Design review: an antibody Fv against a Selenomonadaceae nucleoside 2-deoxyribosyltransferase

The starting design is an Fv whose VL loops rest on a helix of this enzyme, while VH reaches a neighbouring strand and loop.

Target sequence: EHVGDLSLSTIEDKGDKAIYEQDTAWLRECDVVVAECTQVSLGVGYELAYAEAHNKEVHIFYRPNETQLSAMLSGNEYFKIHRYNSEDELLELVKKMWG

Starting design: VH: EVQLQESGPSLVKPSQTLSLTCSVTGDSITSDDWSWIRKFPGNKLEYMGYIGGKGNTYYHPSLKSRISITRDTSKNQYYLQLNSVTTEDTATYYCARGSLDYWGQGTSVTVSS VL: DIVLTQSPATLSVTPGDSVSLSCRASQSIDIFLHWYQQKSHESPRLLIKYTDDLESGIPSRFSGSGSGTDFTLSINSVETEDFGMYFCQQDDDLPYTFGGGTKLEIK

This is the structural model for those sequences.
Amino acid sequence: EHVGDLSLSTIEDKGDKAIYEQDTAWLRECDVVVAECTQVSLGVGYELAYAEAHNKEVHIFYRPNETQLSAMLSGNEYFKIHRYNSEDELLELVKKMWG
Amino acid sequence: EVQLQESGPSLVKPSQTLSLTCSVTGDSITSDDWSWIRKFPGNKLEYMGYIGGKGNTYYHPSLKSRISITRDTSKNQYYLQLNSVTTEDTATYYCARGSLDYWGQGTSVTVSS
Amino acid sequence: DIVLTQSPATLSVTPGDSVSLSCRASQSIDIFLHWYQQKSHESPRLLIKYTDDLESGIPSRFSGSGSGTDFTLSINSVETEDFGMYFCQQDDDLPYTFGGGTKLEIK
Repeated sequence: EHVGDLSLSTIEDKGDKAIYEQDTAWLRECDVVVAECTQVSLGVGYELAYAEAHNKEVHIFYRPNETQLSAMLSGNEYFKIHRYNSEDELLELVKKMWG
Repeated sequence: EVQLQESGPSLVKPSQTLSLTCSVTGDSITSDDWSWIRKFPGNKLEYMGYIGGKGNTYYHPSLKSRISITRDTSKNQYYLQLNSVTTEDTATYYCARGSLDYWGQGTSVTVSS
Repeated sequence: DIVLTQSPATLSVTPGDSVSLSCRASQSIDIFLHWYQQKSHESPRLLIKYTDDLESGIPSRFSGSGSGTDFTLSINSVETEDFGMYFCQQDDDLPYTFGGGTKLEIK
């Protein structure tokens, strides 16, 4: 059982800084980043830029029948942008590409 | 079963506006995106654009200044309007569901004086 | 725009022959390549989606393969109803584009 440093943390120590450091470390370890961006958040937008800055292959999926993708994503030729129409189709595509 | 049917004039004069209707049955136009494609003489196919289920649109950059895709959800129809046509717009026009799995029968449009 | 180049332009065969049609993309399109058949006076008919997924109702003699930039449609033992035009189409990037087609005709 490894409970060491986690037991020393306060709620404040696990706040925004810890989340940021863990998420960016995870991104640096990936070879490929996949994001669903029909309703993209600021955090996801930042993570996509971070992934690009670290030369990760980035795939973006969105539903064109629900939204027009942000120009900050669709205008960036680095991103591989894919449309899909249903959740079942997305799951099938992800399995086919990386399953 | 999803069915699409194009309708509109078969002859349009240069500088006029081409207006076509796609009537959809067997699916709601709000549950997918819906496309217009045309086939020129010589078998060249061109993707023209789509209208999504929320009314959002995409247009091919070469057509963006003169194309409009609209819809009427109460009639389950969507429309193509292409302004300022020339003889180079002579083609068979198809409507299709967004994944291009269901196509209309196509309507031949000639642009000629 | 992503250019899809189909070869050969025309393929003349006898029913019963097995054939392969090529589609090459000007850049990687991953798996996002689809195949259509169009017979005279008909609309395009989807045969294969996402490189190798056979559409419902399409005979199993049709198959697809490839990835990235090089894709193949295979027809095992061509039947008389298979003659017509074949197009590849990509939806990896907008604008979506089609290949110039391969005409499959009787020898």

Numbering is sequential along each chain; binder residues carry VH or VL, and all others are the target's. Every structure and ranking here comes from a prediction model, not from an experiment.

VL Ile31, VL Phe32 and VL Tyr50 cover the helix around Leu93 and Met97, and VL Asp52 and VL Asp53 form salt bridges with Lys96. On the strand, Arg83 pairs with VH Asp33 and hydrogen-bonds to VL Tyr96 and the VH Gly98 backbone. This design is the first lead.

1. The variant has asparagine in place of VH Ser31, which grazes Asn65, and alanine in place of VL Ile31, which lies against Lys96 and Met97. It ranks better and becomes the current lead. VH Asn31 packs on Asn65, and VL Ala31 keeps both helix contacts. VL Phe32 gains Trp98, while VL Tyr50 gains Met97 but loses a hydrogen bond to Glu89. The smaller alanine may let the helix settle closer, though either substitution could be responsible.

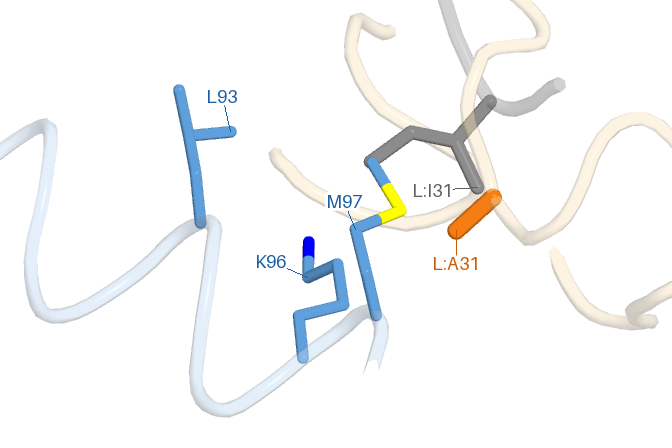
Alanine in place of VL Ile31 near Leu93, Lys96 and Met97, with the old side chain gray, the new one orange and target residues blue. These views use one predicted model apiece and draw its polar contacts as dashes; the text goes by what most predictions agree on, which may be fewer bonds.

2. Glutamate goes in place of VH Asp33, salt-bridged to Arg83, and tyrosine in place of VL Asp92, salt-bridged to Lys80. The result ranks worse, and the model cannot place it reliably. Disturbing both charge pairs may be too much for this lead, but no new contacts are available to explain it.

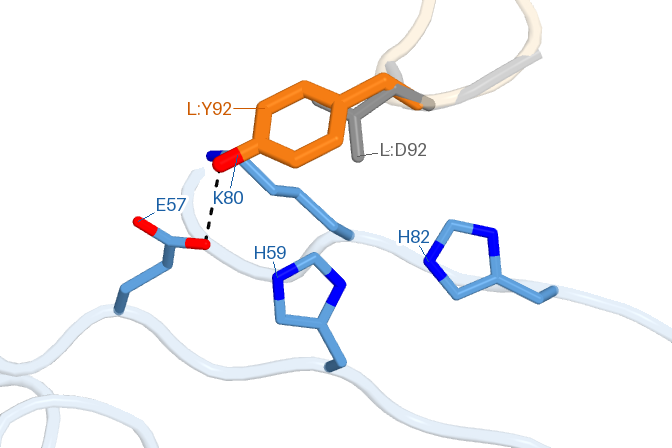
Tyrosine in place of VL Asp92, with Glu57, His59, Lys80 and His82.

3. This variant puts glycine in place of VH Asn31, threonine in place of VH Asn56 and leucine in place of VL Asp53, which touch Asn65, Gln68 and Lys96 respectively. It ranks far worse, with no dependable pose. Leucine cannot pair with a lysine and glycine has no side chain to pack, so several losses may add up.

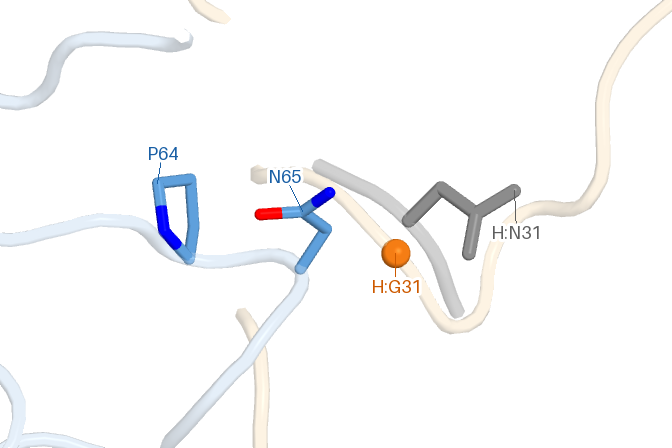
Glycine in place of VH Asn31, overlaid on the lead's pose near Pro64 and Asn65.

4. Glutamine in place of VH Asn31, which rests on Asn65, comes with asparagine in place of VL Asp93, which rests on Lys80. The pair ranks far worse and leaves the docking uncertain. Both changes are mild, but removing a negative charge beside Lys80 is a plausible cost.

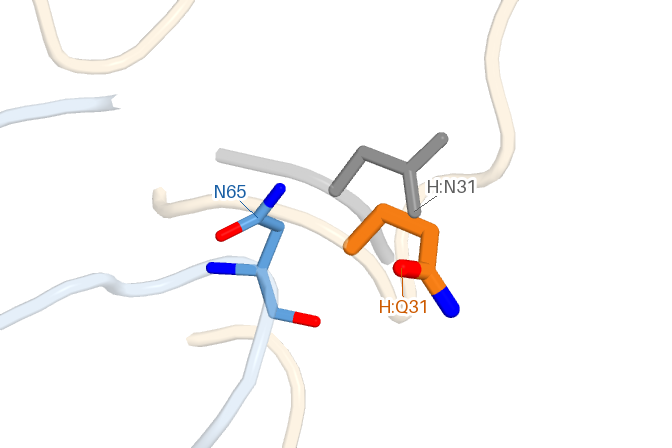
Glutamine in place of VH Asn31, beside Asn65.

5. Threonine stands in place of VH Tyr50, which brushes Arg83, and phenylalanine in place of VL Tyr96, which hydrogen-bonds to it. This ranks far worse, and no credible pose emerges. One substitution removes a ring and the other a hydroxyl, either of which may support the pocket around Arg83.

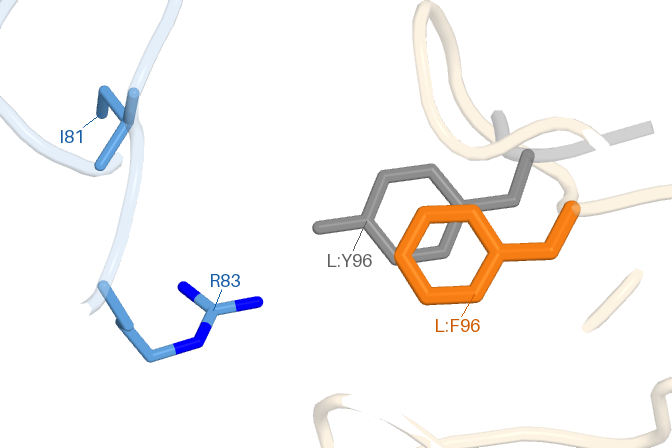
Phenylalanine in place of VL Tyr96, with Ile81 and Arg83.

6. The substitutions are tryptophan in place of VL Asp91, which just reaches His82, and arginine in place of VL Asp92, the partner of Lys80. The variant ranks about the same and is not kept. It docks differently: VL Trp91 packs on Asp88 and Glu89, while VL Arg92 makes a salt bridge with Glu89 and a backbone hydrogen bond to Asn85. The more positive loop apparently suits this acidic patch instead.

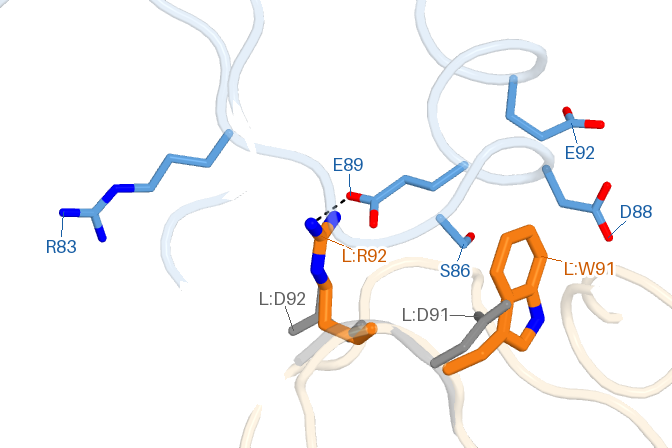
Tryptophan in place of VL Asp91 and arginine in place of VL Asp92 near Asp88 and Glu89, with the old binder overlaid on the new pose.

7. Glutamate is tried in place of VH Asp32, which skims Pro64 and Arg83, and arginine in place of VH Tyr58, which has no consistent contact. Ranking better, this becomes the current lead. VH Arg58 hydrogen-bonds to the Ser74 backbone and packs on Ile81, whereas VH Glu32 only grazes Asn85. VH Lys54 gains Thr67 and VH Lys64 pairs with Glu77, although VL Tyr96 loses its bond to Arg83. Arginine's reach toward backbone carbonyls is the likelier benefit, but it is not tested alone.

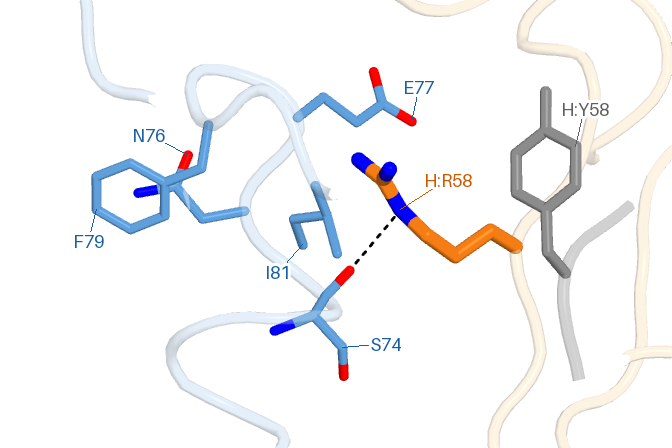
Arginine in place of VH Tyr58, with Ser74, Asn76, Glu77, Phe79 and Ile81.

8. Serine in place of VL Phe32 changes the residue lying against His82, Met97 and Trp98, and arginine in place of VL Asp53 changes a partner of Lys96. The variant ranks far worse and has no trustworthy pose. Serine probably leaves a hydrophobic hollow unfilled, while arginine sets like charges together.

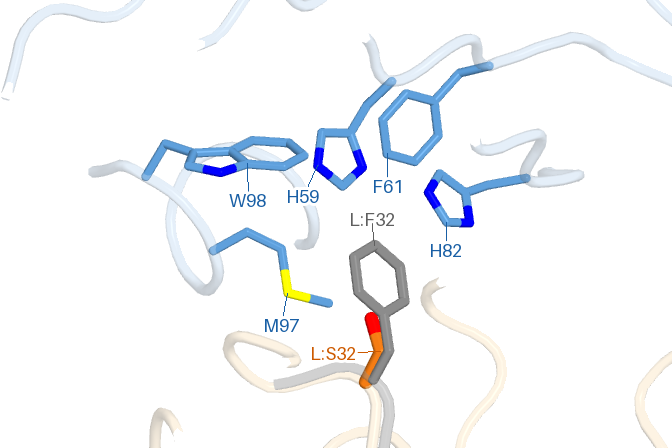
Serine in place of VL Phe32, overlaid on the lead's pose near His82, Met97 and Trp98.

9. Here tyrosine is in place of VH Glu32, which grazes Asn85, and lysine in place of VL Asp30, which touches Met97 and sits near the like-charged Glu57. It ranks worse. VH Tyr32 packs on Pro64 and Asn65, and VL Lys30 on Met97 and Trp98. VH gains hydrogen bonds to Gln68, Ser74 and Asn76, while VH Lys54 leaves Thr67. These contacts do not explain the decline.

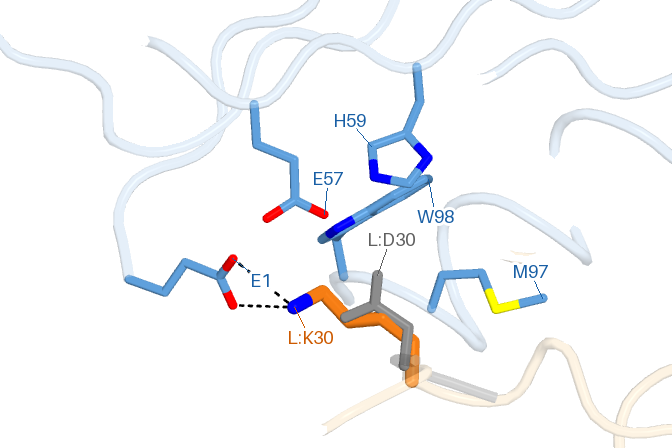
Lysine in place of VL Asp30, with Glu1, Glu57, Met97 and Trp98.

10. The variant takes tyrosine in place of VL Ala31, next to Lys96 and Met97, and leucine in place of VL Phe32, next to His82, Met97 and Trp98. It ranks far worse, without a settled pose. Tyrosine may crowd the helix, and leucine may fill the hollow less well than a flat ring.

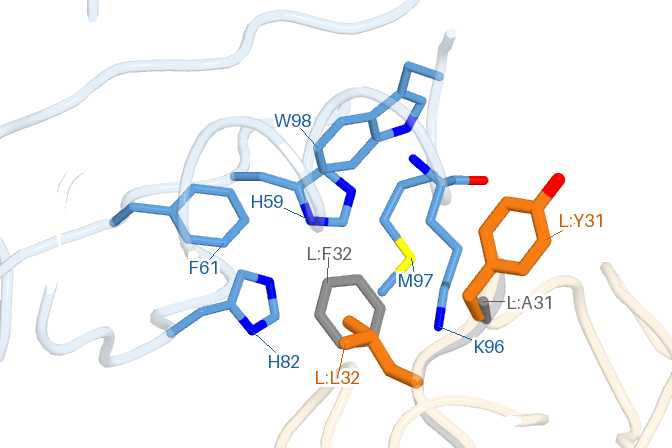
Tyrosine in place of VL Ala31 and leucine in place of VL Phe32, overlaid on the lead's pose near His82, Lys96, Met97 and Trp98.

11. Serine is again in place of VL Phe32, over His82, Met97 and Trp98, now with glutamate in place of VL Tyr50, which covers Leu93 and Met97 and makes a backbone hydrogen bond with Lys96. This ranks far worse and cannot be positioned with confidence. Without either ring, the helix's hydrophobic face probably lacks a partner.

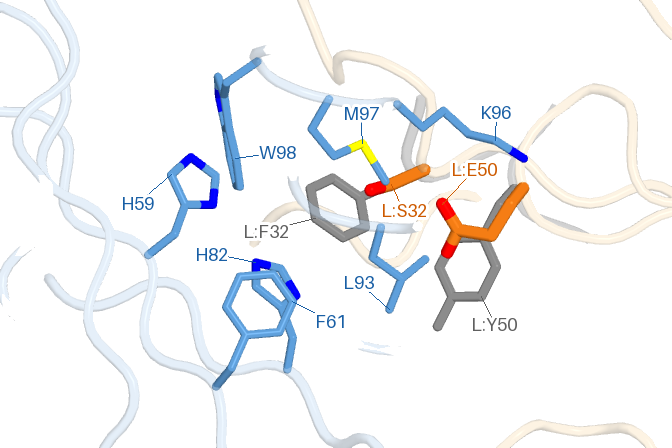
Serine in place of VL Phe32 and glutamate in place of VL Tyr50, overlaid on the lead's pose near Leu93, Met97 and Trp98.

12. Tyrosine returns in place of VH Arg58, which holds Ser74 and Ile81, alongside lysine in place of VL Asp30, near Glu57 and Met97. The combination ranks far worse, and its placement is unresolved. Since variant 9 still docks with VL Lys30, losing the arginine is the stronger suspect.

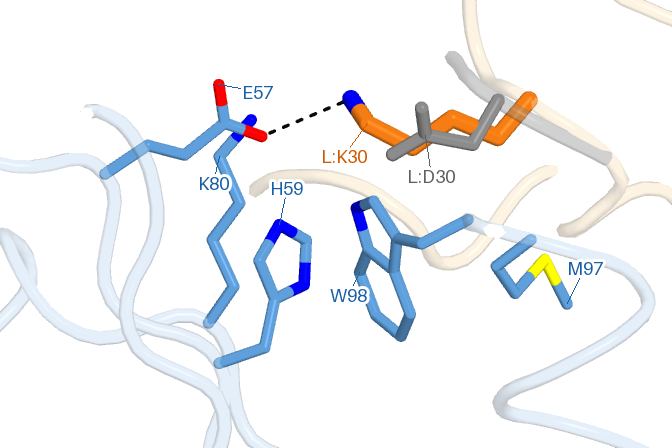
Lysine in place of VL Asp30, with Glu57, His59, Lys80, Met97 and Trp98.

13. Tyrosine goes in place of VL Asp92 and lysine in place of VL Asp93; both aspartates touch Lys80, the former through a salt bridge. The outcome ranks far worse, with no reliable docking. Lys80 loses both acidic neighbours and would face another lysine, which likely repels it.

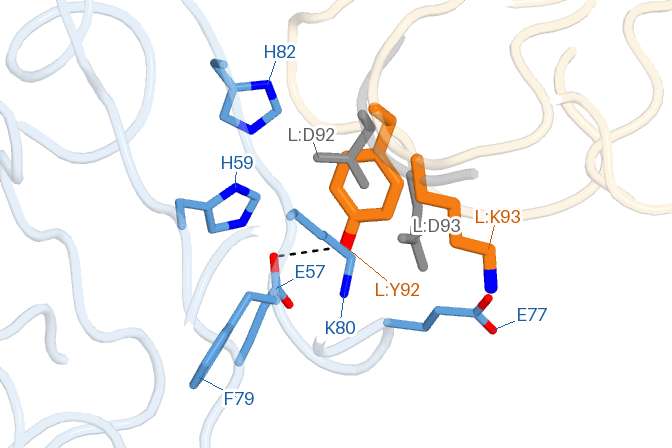
Tyrosine in place of VL Asp92 and lysine in place of VL Asp93, with Glu57, His59 and Lys80.

14. This variant combines glutamine in place of VH Asn31, now barely reaching Asn65, glutamate in place of VH Asp33, paired with Arg83, and tyrosine in place of VL Asp92, paired with Lys80. It ranks far better and becomes the current lead. VH Gln31 packs on Asn65. VH Glu33 hydrogen-bonds to Tyr62 and packs on Pro64 and Arg83, while VH Glu32 takes over the Arg83 salt bridge and bonds to Asn85. VL Tyr92 lies on His59 and Lys80 and hydrogen-bonds to Glu57; VL Asp30 leaves Met97.

Each substitution has appeared in a variant that ranks worse, so context matters. VH Glu32, absent from variant 2, may free VH Glu33 to reach Tyr62, and VL Asp93, replaced in variants 4 and 13, remains beside Lys80.

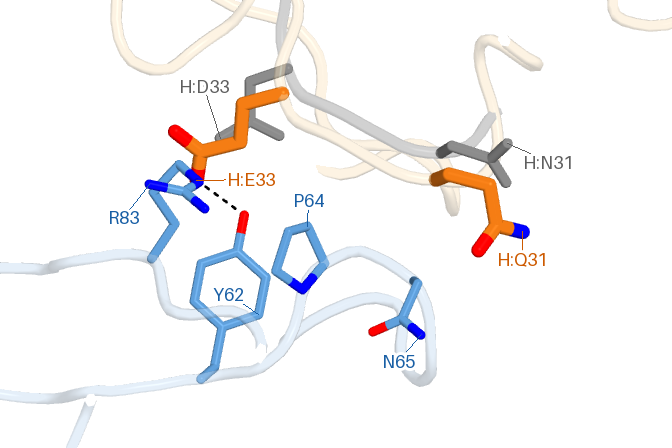
Glutamine in place of VH Asn31 and glutamate in place of VH Asp33, with Tyr62, Pro64, Asn65 and Arg83.

15. Methionine is in place of VL Tyr50, which covers Leu93 and Met97, with tyrosine in place of VL Asp52 and arginine in place of VL Asp53, both salt-bridged to Lys96. The variant ranks far worse and finds no convincing pose. Stripping the acids from Lys96 while adding a positive charge is a likely cause, and losing the VL Tyr50 ring may contribute.

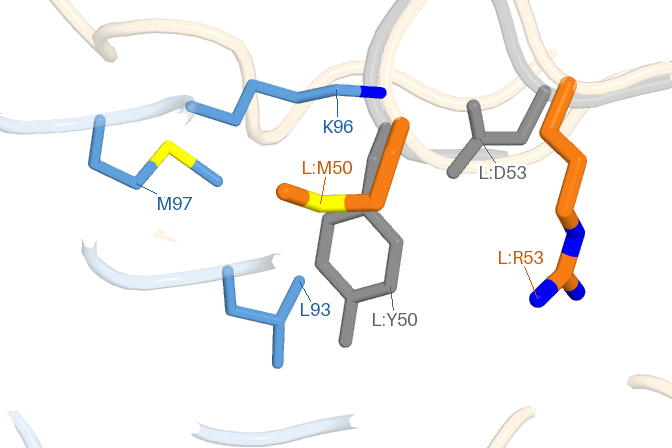
Methionine in place of VL Tyr50 and arginine in place of VL Asp53, overlaid on the lead's pose near Leu93, Lys96 and Met97.

16. Aspartate in place of VH Ser99, which brushes Arg83, joins lysine in place of VL Asp30, near Glu57, and alanine in place of VL Thr51, which makes no lasting contact. The ranking is essentially unchanged, so the lead stays. VL Lys30 pairs with Glu1 and touches Met97, VH Asp99 still only brushes Arg83, and VL Ala51 stays clear. VH Glu32 loses packing on Arg83 and VH Asn56 on Tyr62, perhaps offsetting the gains.

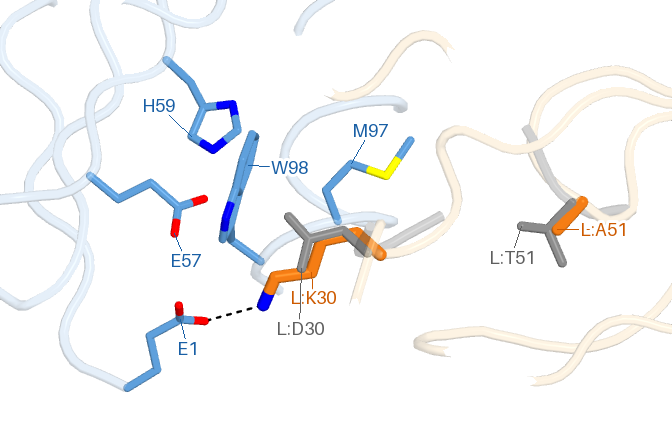
Lysine in place of VL Asp30 and alanine in place of VL Thr51, with Glu1, Glu57 and Met97.

The best design is variant 14, which carries forward the substitutions of variants 1 and 7. It ranks far better than the start, and its predicted interface is confident.

Final design: VH: EVQLQESGPSLVKPSQTLSLTCSVTGDSITQEEWSWIRKFPGNKLEYMGYIGGKGNTRYHPSLKSRISITRDTSKNQYYLQLNSVTTEDTATYYCARGSLDYWGQGTSVTVSS VL: DIVLTQSPATLSVTPGDSVSLSCRASQSIDAFLHWYQQKSHESPRLLIKYTDDLESGIPSRFSGSGSGTDFTLSINSVETEDFGMYFCQQDYDLPYTFGGGTKLEIK

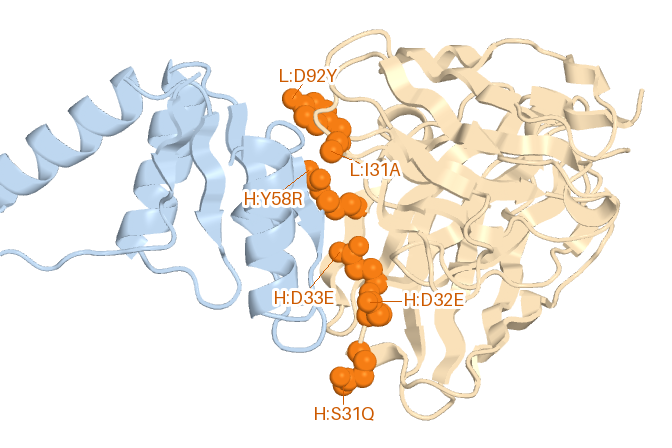
The final complex, with the target pale blue, the binder pale orange and side chains that differ from the start as orange spheres.

On the helix, the predictions favor aromatic rings at VL 32 and VL 50 over Leu93, Met97 and Trp98, a small residue at VL 31, and aspartates at VL 52 and VL 53 for Lys96. Around Lys80, they favor tyrosine at VL 92 with aspartate retained at VL 93. Across Tyr62, Asn65 and Arg83, they favor glutamine at VH 31 and glutamates at VH 32 and VH 33, taken as a set. Arginine at VH 58 suits the exposed backbone of Ser74, Asn76 and Phe79.

The predictions disfavor removing the rings over the helix, facing Lys80 or Lys96 with positive charge, and replacing VH Tyr50 and VL Tyr96 together. Relieving the like-charge pairing at VL Asp30 brings no gain in the combinations tried. Because every variant changes several residues, these preferences are best read as applying to combinations.